Design review of a minibinder against a DUF930 domain-containing protein

The target is a DUF930 domain-containing protein from Chelatococcus reniformis.

Target sequence: MIRMAVLAMGVTLLGVAQAAAESHLDHVLKRLEPDSRFNQVCDMAAMAAIGKSEAGLRPDRAMLDAAGPVKRVGDTATGEGAVIRSKGHWYGLSFVCETTPDRMRVRSFDYKLLGEIPQSKWEELGLWR

Starting minibinder sequence: MDLKEKIEKFEEEYPEEELARTISKLGKDLLEIFDEESEEYLDDVEEGLKYVKEYYENKEIDEKILSKIKYHKNKFYDDLLEYLKRQQ

Structure prediction before any mutation:
């Protein structure tokens, strides 16, 4: 009687490969201060969400608190003063970002675009071209 | 005094100031990610600390100094973000 053990070997190989594949991104994120880590993963999520949902925007910069404070309760942050940059222009947004407890992953990111920030306001907000 | 020691001493001077804590955390992150000999980033961190110190030591609030602090805070976040984007 020959029993098929091939499937068990395949599962083991996949598990080992996944365990050995810590990304360079994850390695750097673990080294950041937890508040900085939170902001960085949420910034990346903001750029990804806006780039996907807003035709004509190609975000290359994001910050959660440039135009107003961020309120954090547990692993959820909200604010009305986040900014993104696309093609040399800055845009404001309100947002809600929730991360995992270790702040390595974004569970959800929701936003509302508030419009382009006029260049006359950039210096006051610490923005640049 | 090296930049890590300057940040630690700065934190001792302004332990309850939110802006000072924010700049100090970002400075430590930049030092952790970038080589201490990356003079470009380290000069920006030191300049940011100097503006925060000037802000808290002045008896009058100066909006130009505050704008400089906001600029350096935003640039520190951006430096980290650009580095993280390259790690993908």
């Amino acid at each position: 009687m020959i029993r098929m053990a091939v499937l068990a070997m395949g599962v083991t190989l996949l598990g080992v490969a996944q365990a050995a594949a810590e990304s360079h991104l994850d390695h750097v994120l673990k080294r950041l201060e937890p508040d900085s880590r939170f902001n960085q993963v949420c910034d990346m999520a903001a750029m990804a969400a806006i780039g996907k949902s807003e035709a004509g925007l190609r975000p290359d910069r994001a910050m959660l608190d440039a135009a107003g404070p961020v309120k954090r309760v547990g692993d959820t942050a909200t604010g009305e003063g986040a900014v993104i940059r696309s093609k040399g222009h800055w845009y404001g947004l309100s947002f809600v970002c929730e991360t995992t407890p270790d702040r390595m992953r974004v569970r959800s990111f929701d936003y509302k675009l508030l419009g382009e920030i006029p260049q006359s306001k950039w210096e006051e907000l610490g923005l640049w071209r | 005094m090296d930049l890590k020691e300057k940040i630690e001493k700065f934190e001792e001077e302004y332990p309850e100031e939110e802006l000072a804590r924010t700049i100090s955390k970002l400075g430590k992150d930049l030092l952790e990610i970038f080589d201490e000999e990356s003079e470009e980033y380290l000069d920006d961190v030191e300049e940011g600390l100097k503006y925060v110190k000037e802000y808290y030591e002045n008896k009058e609030i100066d909006e130009k100094i505050l704008s400089k602090i906001k600029y350096h805070k935003n640039k520190f976040y951006d430096d980290l973000l650009e580095y993280l984007k390259r790690q993908q």

Every structure and every effect on binding described here comes from computation, not from experiment.

If the starting binder is changed by K25R, Y77E and R86K, it is predicted to bind more strongly. Arg25 still lies against the target's Glu33, trades the lysine's salt bridge to Asp35 for packing, and adds a hydrogen bond to Ser36. Nearby, the binder's Lys28 gains a salt bridge to the target's Glu33. Glu77 keeps the tyrosine's contacts with the target's Met63 and Gln40 but leaves Asn39 and sits near the like charges of Asp43 and Asp65. Position 86 stays clear of the target. Arginine's broad, hydrogen-bonding tip may be what helps, though no change is isolated. All three carry forward, and this design becomes the parent.

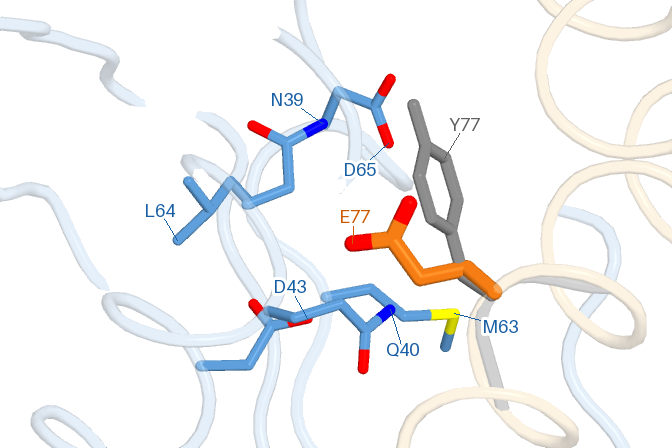
Y77E near the target's Gln40, Asp43, Met63 and Asp65, with the old side chain gray, the new one orange and target residues blue. Throughout, dashed lines are the polar contacts of just the one model drawn; the text goes by what most predictions agree on, which may be fewer bonds.

The binder with Y71N and Q87L is predicted to underperform the parent by a wide margin. In the parent, Tyr71 on helix 4 rests on the target's Gly126 and Trp128, while Gln87 hydrogen-bonds to His24 and lies against Leu25. The variant cannot be placed on the target with confidence, so its contacts are unknown. Losing the aromatic ring beside Trp128 is a plausible cause, but Q87L may contribute. Neither change is kept.

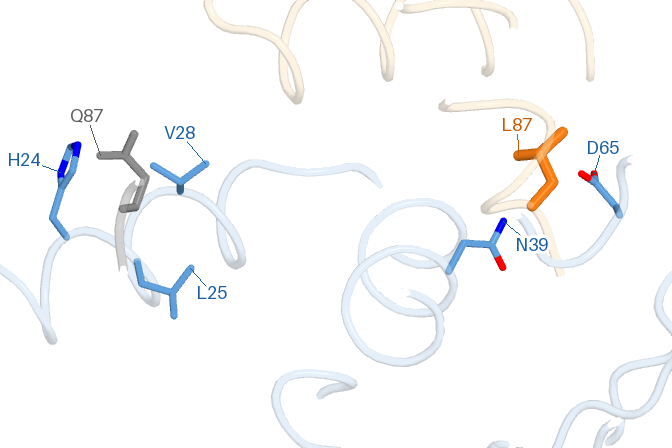
Q87L, laid onto the parent's pose, near the target's His24, Leu25 and Val28.

After R25K, N74Q and E82I, the binder is expected to lose affinity. Lys25, on helix 2, retains only the contact with the target's Glu33, and Ile82 touches the target's Arg61 without the glutamate's salt bridge. Gln74 preserves the asparagine's hydrogen bonds to the backbone of the target's Leu125 and Gly126 and also reaches Ala66. The lost polar contacts are the more visible explanation, although the longer amide may fit less well. The parent stands.

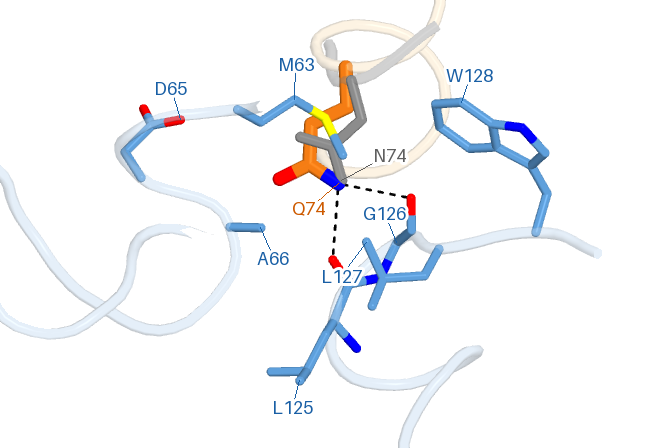
N74Q beside the target's Met63, Ala66, Leu125 and Gly126.

With R25K, E82K and Y83Q applied, predicted binding is reduced. Lys25 forms a salt bridge with the target's Asp35 but misses the arginine's hydrogen bond to Ser36. Lys82 puts a positive charge next to the target's Arg61, where glutamate offered an opposite one, and this probably costs affinity. Gln83 leaves the target's Val28, on which the tyrosine rested, and only grazes His24. The changes are dropped.

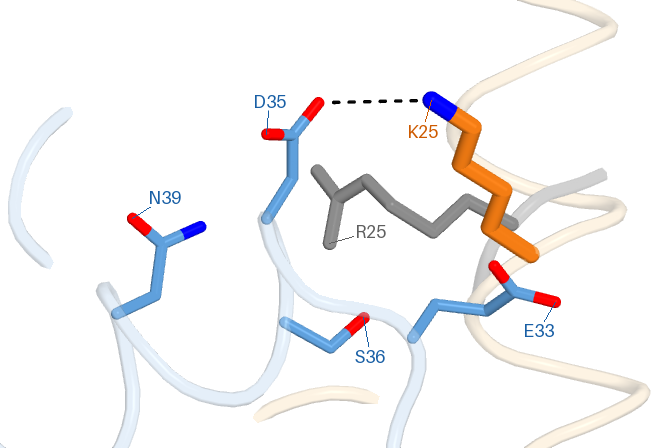
R25K near the target's Glu33, Asp35 and Ser36.

With E77K, L80F and Y83H in place, the binder falls far below the parent in predicted affinity. Lys77 turns repulsion from the target's Asp65 into a salt bridge, but loses the contacts with Met63 and Gln40. Phe80 presses on the target's Val28, Leu32 and Gln40, where leucine made little contact, and His83 has no stable partner. Arg25 also loses the target's Asp35 and Ser36. The bulkier Phe80 may displace the binder, and an added salt bridge does not rescue the combination, which is discarded.

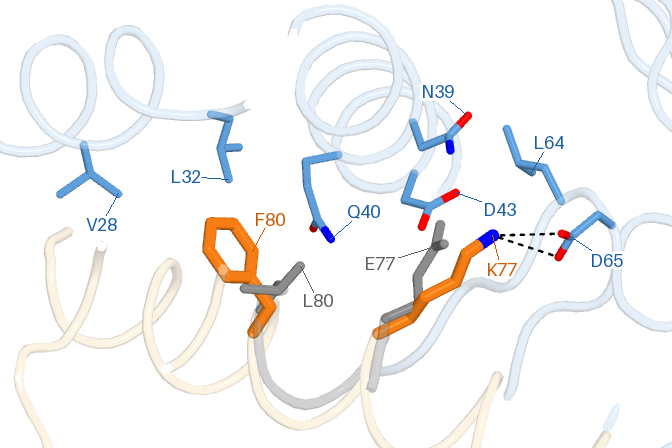
E77K and L80F among the target's Val28, Leu32, Gln40, Asp43 and Asp65.

If the parent is changed by K73Y, N74F and Q88I, it is expected to bind much less strongly. Tyr73 replaces a salt bridge to the target's Asp65 with a hydrogen bond. Phe74 spreads over the target's Met63, Asp65, Ala66, Gly126 and Trp128, but its ring cannot make the asparagine's hydrogen bonds to the backbone of Leu125 and Gly126. Ile88, like the glutamine, only skims the target's Leu25 and Met44. The extra packing seems a poor exchange for those polar contacts, and the parent is retained.

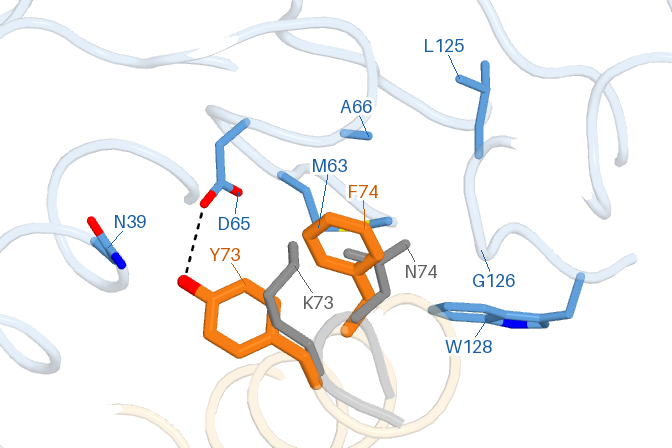
N74F and K73Y near the target's Met63, Asp65, Gly126 and Trp128.

The binder with S67G and Q87F roughly matches the parent in predicted affinity. Gly67 gives up the serine's hydrogen bond to the backbone of the target's Glu123, and Phe87 lies against the target's His24 and Leu25 without the glutamine's hydrogen bond. Lys28 also loses its salt bridge. These bonds appear dispensable, unless new packing, such as Leu80 on the target's Leu32, compensates. The changes are not carried forward.

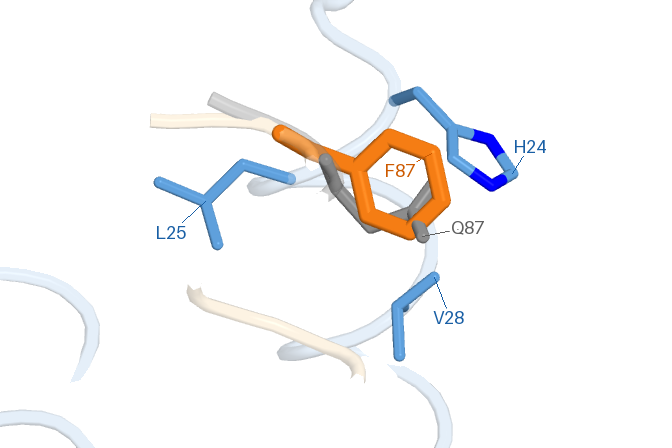
Q87F beside the target's His24, Leu25 and Val28.

After R25A, N74Y and Q87N, the binder shows a large predicted loss in affinity. Ala25 is too short to reach the target's Asp35 and Ser36. Tyr74 packs broadly and hydrogen-bonds to the target's Asp65 and Ala66, but abandons the backbone bonds to Leu125 and Gly126. Asn87 still bonds to the target's His24 while losing Leu25. Both aromatic replacements of Asn74 accompany large losses, which suggests that this site suits a small polar group. The parent stays.

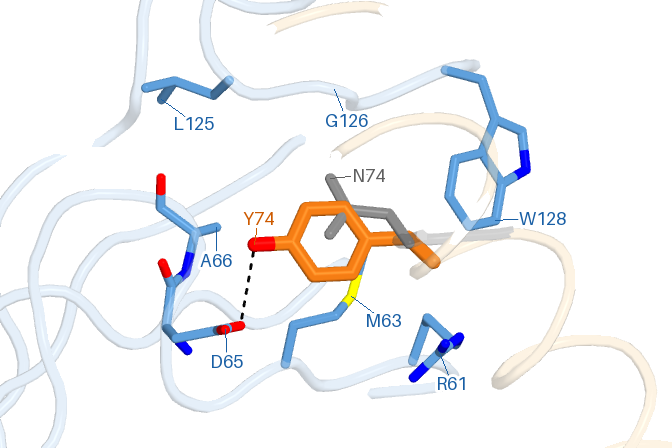
N74Y among the target's Met63, Asp65, Ala66, Leu125 and Gly126.

With E32Q and Y83Q applied, predicted binding is about maintained. Gln32 loses the glutamate's salt bridge to the target's Arg31 but keeps the packing and backbone hydrogen bond there. Gln83 no longer touches the target's Val28. Neither the charge at 32 nor the ring at 83 looks essential, so the earlier loss with Y83Q more likely came from R25K or E82K. The parent is unchanged.

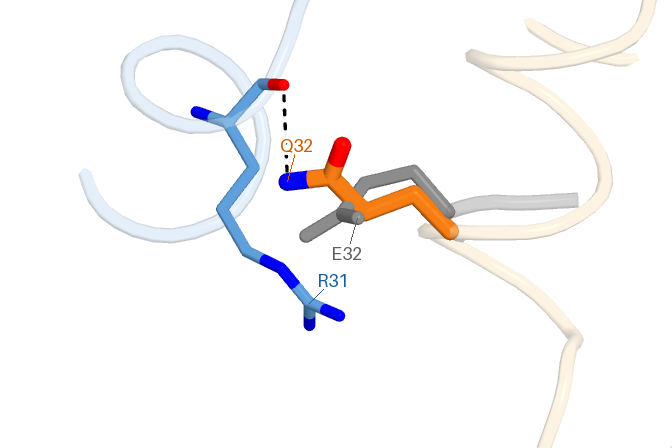
E32Q beside the target's Arg31.

With D29E and L84W in place, the binder is predicted to underperform the parent. Glu29 keeps the aspartate's hydrogen bonds to the target's Ser36 and Glu33 backbone, but no longer packs against Glu33. Leu84 sits among the target's Leu25, Val28, Leu29 and Gln40; tryptophan gains a hydrogen bond to Gln40 and loses Val28. Both replacements are larger and may disturb a close fit, as Arg25 also slips off the target's Asp35. Neither is adopted.

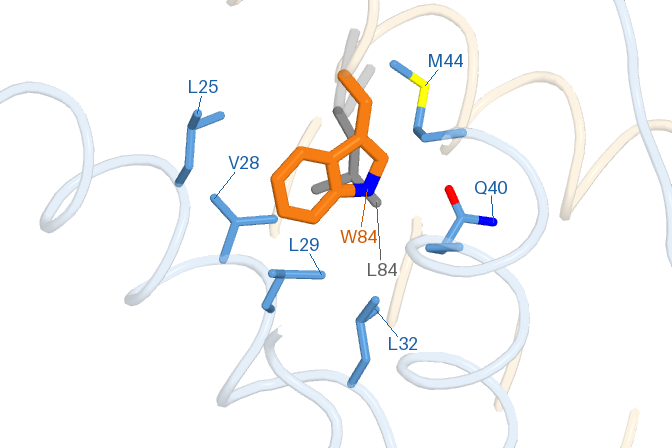
L84W among the target's Leu25, Val28, Leu29 and Gln40.

If the parent is changed by D78Y, L81V and K85M, it is predicted to bind less strongly. Tyr78 still touches the target's Arg61 and Trp128, but offers Arg61 a hydrogen bond in place of a salt bridge, and Glu82 loses Arg61 altogether. The shorter Val81 no longer reaches the target's Asp43 and Met47. Met85 escapes the lysine's repulsion from the target's Arg61 and touches Met44, at the expense of a hydrogen bond to the Asp60 backbone. Weaker charge pairing and thinner packing could each explain the loss. The parent stands.

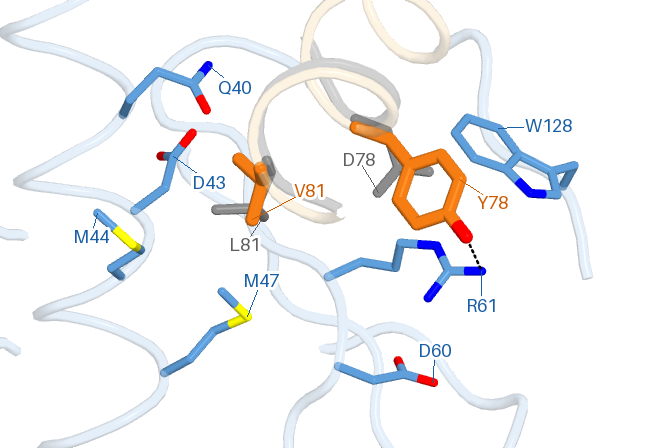
L81V and D78Y near the target's Asp43, Met47, Arg61 and Trp128.

The binder with D29T, K75L and L84Y is expected to bind far more weakly than the parent. Thr29 keeps the contact with the target's Leu32 but loses the hydrogen bonds to Glu33 and Ser36, and Arg25 lets go of Asp35 and Ser36. Leu75 only brushes the target's Trp128, on which lysine rested. Tyr84 retains the leucine's contacts and adds the target's Leu32. The collapse of the polar network on helix 2 is a likely cause, though crowding at 84 remains possible. All three are dropped.

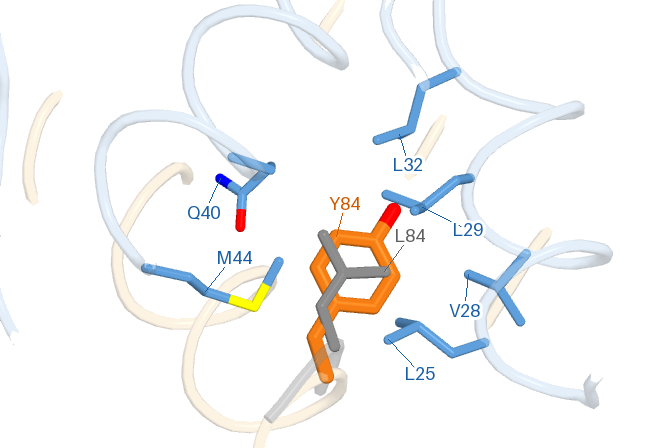
L84Y among the target's Leu25, Val28, Leu29, Leu32 and Gln40.

After R25H and D78K, the binder is computed to lose affinity. His25 touches the target's Glu33 but lacks the arginine's reach to Asp35 and Ser36. Lys78 still lies on the target's Arg61 and Trp128, yet cannot form the aspartate's salt bridge. The result fits a preference for arginine at 25 and an acid at 78 without separating them. The parent is kept.

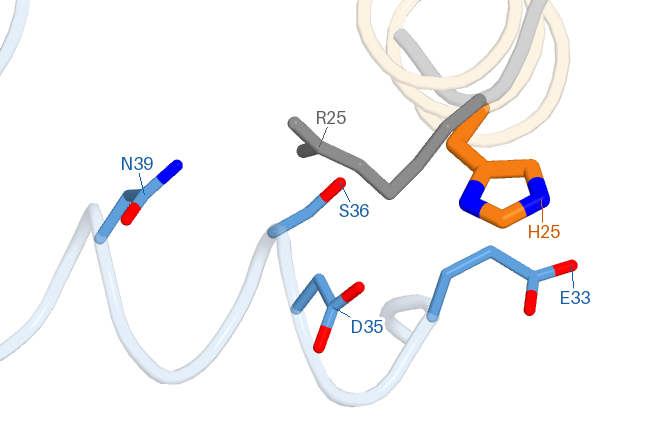
R25H near the target's Glu33, Asp35 and Ser36.

With K28Q and E77L applied, modelled binding is reduced. Gln28 loses the salt bridge to the target's Glu33, although that bridge also vanished in steps that matched the parent. Leu77 stays on the target's Met63 and removes the repulsion from Asp43 and Asp65, but the backbone hydrogen bond to Gln40 disappears, as does the bond from Arg25 to Ser36. These hydrogen bonds may matter more than relieving the like charges. The changes are set aside.

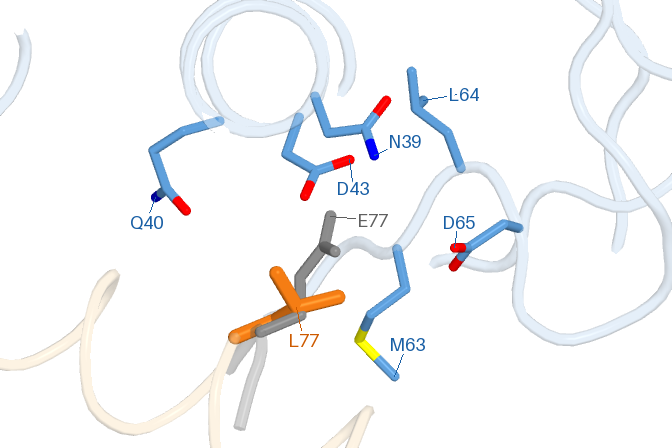
E77L near the target's Gln40, Asp43, Met63 and Asp65.

With N74A and E77D in place, the binder is predicted to underperform the parent heavily. Ala74 touches the target's Met63 and Trp128 but has no amide to bond with the backbone of Leu125 and Gly126. The shorter Asp77 hydrogen-bonds to the target's Gln40 and remains near Asp65, while losing Met63. Since shrinking position 74 also accompanies a large loss, bulk alone probably does not explain the aromatic variants. The parent stays.

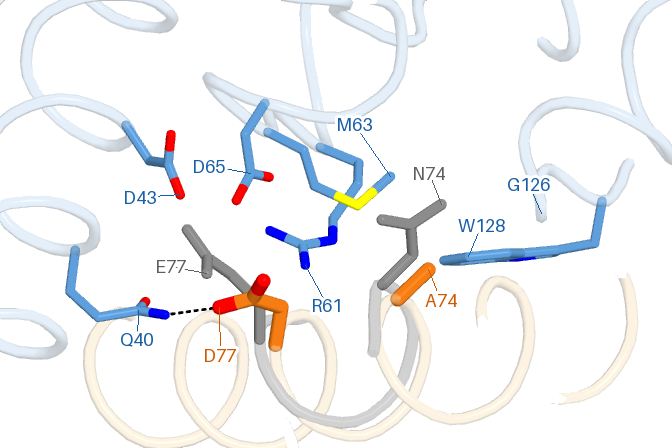
E77D and N74A near the target's Gln40, Met63, Asp65, Gly126 and Trp128.

If the parent is changed by I33E, K70W and N74L, it is expected to bind less strongly. The binder's new Glu33 forms a salt bridge with the target's Arg31 but gives up the isoleucine's packing on Leu32. Trp70 lies on the target's Asp65 and Ala66 and hydrogen-bonds to the backbone of Leu125, a residue the lysine packed against. Leu74 is close to asparagine in size but cannot make its hydrogen bonds. Trp70 may partly compensate for those, though the step cannot establish it. None of the changes is kept.

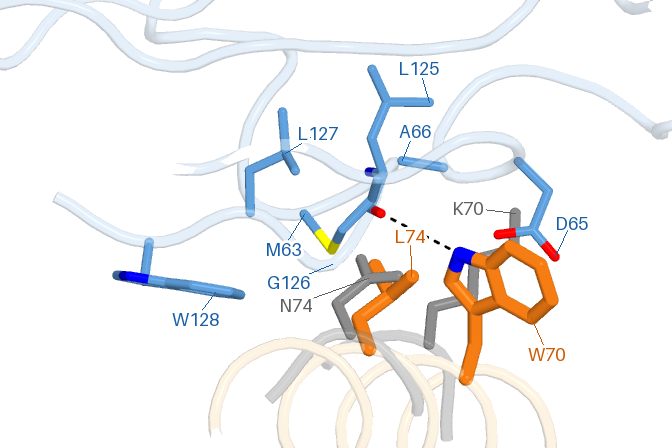
N74L and K70W near the target's Met63, Asp65, Ala66, Leu125 and Gly126.

The binder with D29I and E32D trails the parent in predicted affinity. Ile29 touches the target's Leu32 but cannot hydrogen-bond to Glu33 or Ser36, and Arg25 shifts from Asp35 and Ser36 into a salt bridge with Glu33. Asp32 keeps the salt bridge to the target's Arg31 while losing the packing and backbone hydrogen bond. Together with E32Q, this hints that length matters more than charge at 32, but D29I could account for the whole loss. The parent stands.

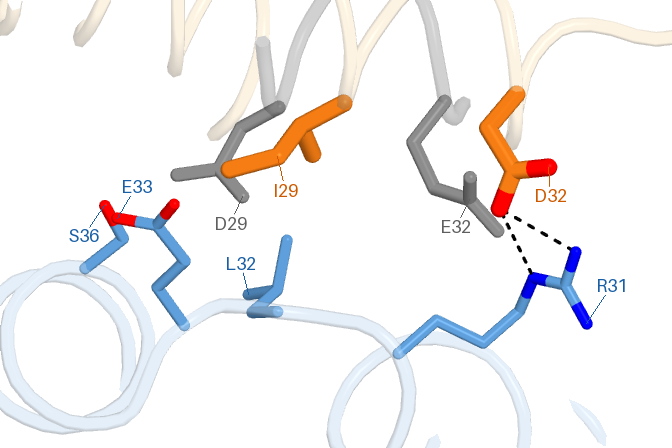
D29I and E32D near the target's Arg31, Leu32, Glu33 and Ser36.

After D29E and L80E, the binder shows a predicted loss in affinity. Glu29 again keeps its hydrogen bonds, but now brings its charge close to the target's Glu33, and Arg25 again leaves Asp35. Glu80 hydrogen-bonds to the target's Gln40, while Leu81 loses its backbone bond to that residue. The longer acid at 29 may fit poorly, and a charge at 80 may be ill suited to the neighborhood of the target's Leu32. Both changes are dropped.

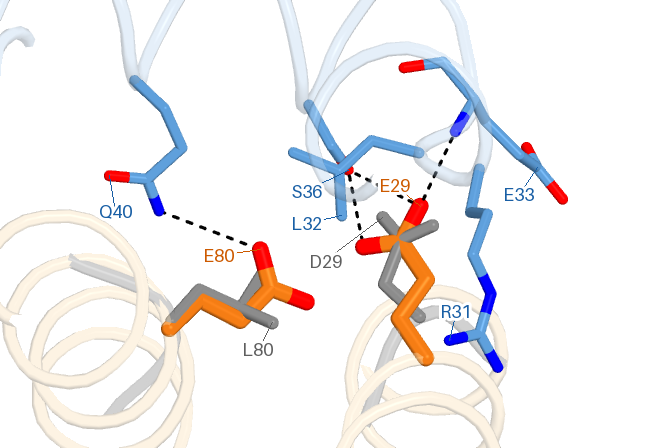
D29E and L80E near the target's Leu32, Glu33, Ser36 and Gln40.

With Y83E and Q88L applied, predicted binding is enhanced. Glu83 gives up the tyrosine's contact with the target's Val28 and finds no lasting partner. Leu88, in the terminal loop, is as lightly engaged with the target's Leu25 and Met44 as glutamine was. Leu80 now packs against the target's Leu32, but that also happens in steps with no gain, so the contacts do not explain the improvement. Both changes carry forward.

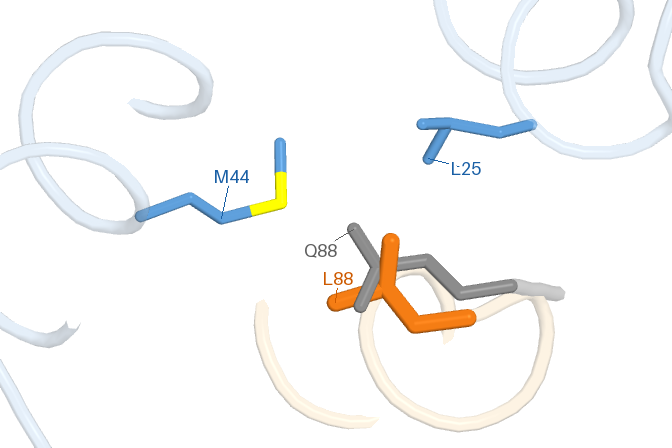
Q88L near the target's Leu25 and Met44.

This design, carrying K25R, Y77E, Y83E, R86K and Q88L, is the best overall. It is predicted to bind far better than the starting binder, and its interface is modelled with confidence.

Final sequence: MDLKEKIEKFEEEYPEEELARTISRLGKDLLEIFDEESEEYLDDVEEGLKYVKEYYENKEIDEKILSKIKYHKNKFEDDLLEELKKQL

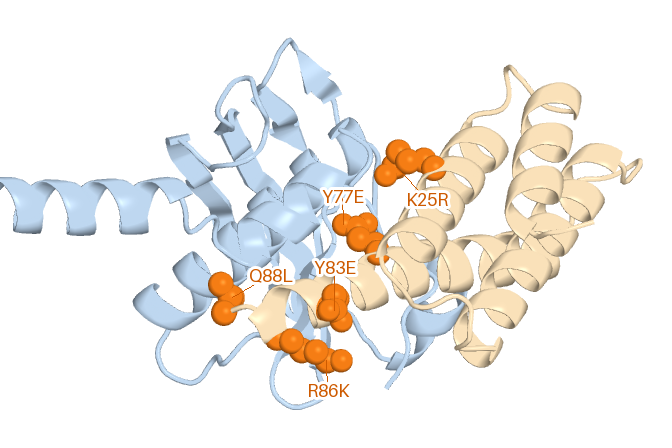
The whole final complex, with the target pale blue, the binder pale orange and side chains that differ from the start as orange spheres.

Because every step combines changes, the preferences at single positions are inferences. On binder helix 2, the predictions favor a long, hydrogen-bonding arginine at 25 and a short acid at 29 against the target's Glu33, Asp35 and Ser36. Position 32 appears to accept glutamate or glutamine beside the target's Arg31, and hydrophobic Ile33 covers Val28 and Leu32.

On binder helix 4, they favor asparagine at 74, bonded to the backbone of the target's Leu125 and Gly126; every replacement accompanies a loss, even glutamine, which keeps those bonds. Tyr71 and Lys75 against the target's Trp128, and Lys73 against Asp65, are worth retaining on thinner evidence. Acids at 78 and 82 suit the target's Arg61. Glutamate is favored at 77 despite the nearby target acids, perhaps because it preserves contact with both Met63 and Gln40. Leucines at 80, 81 and 84 fit the largely hydrophobic surface formed by the target's Leu25, Val28, Leu29, Leu32, Met44 and Met47. Positions 67, 83, 87 and 88 appear to allow more freedom.

The predictions argue against aromatic bulk at 74, 80 or 84, positive charges at 78 or 82, and trading the hydrogen bonds at 25, 29 and 74 for more packing.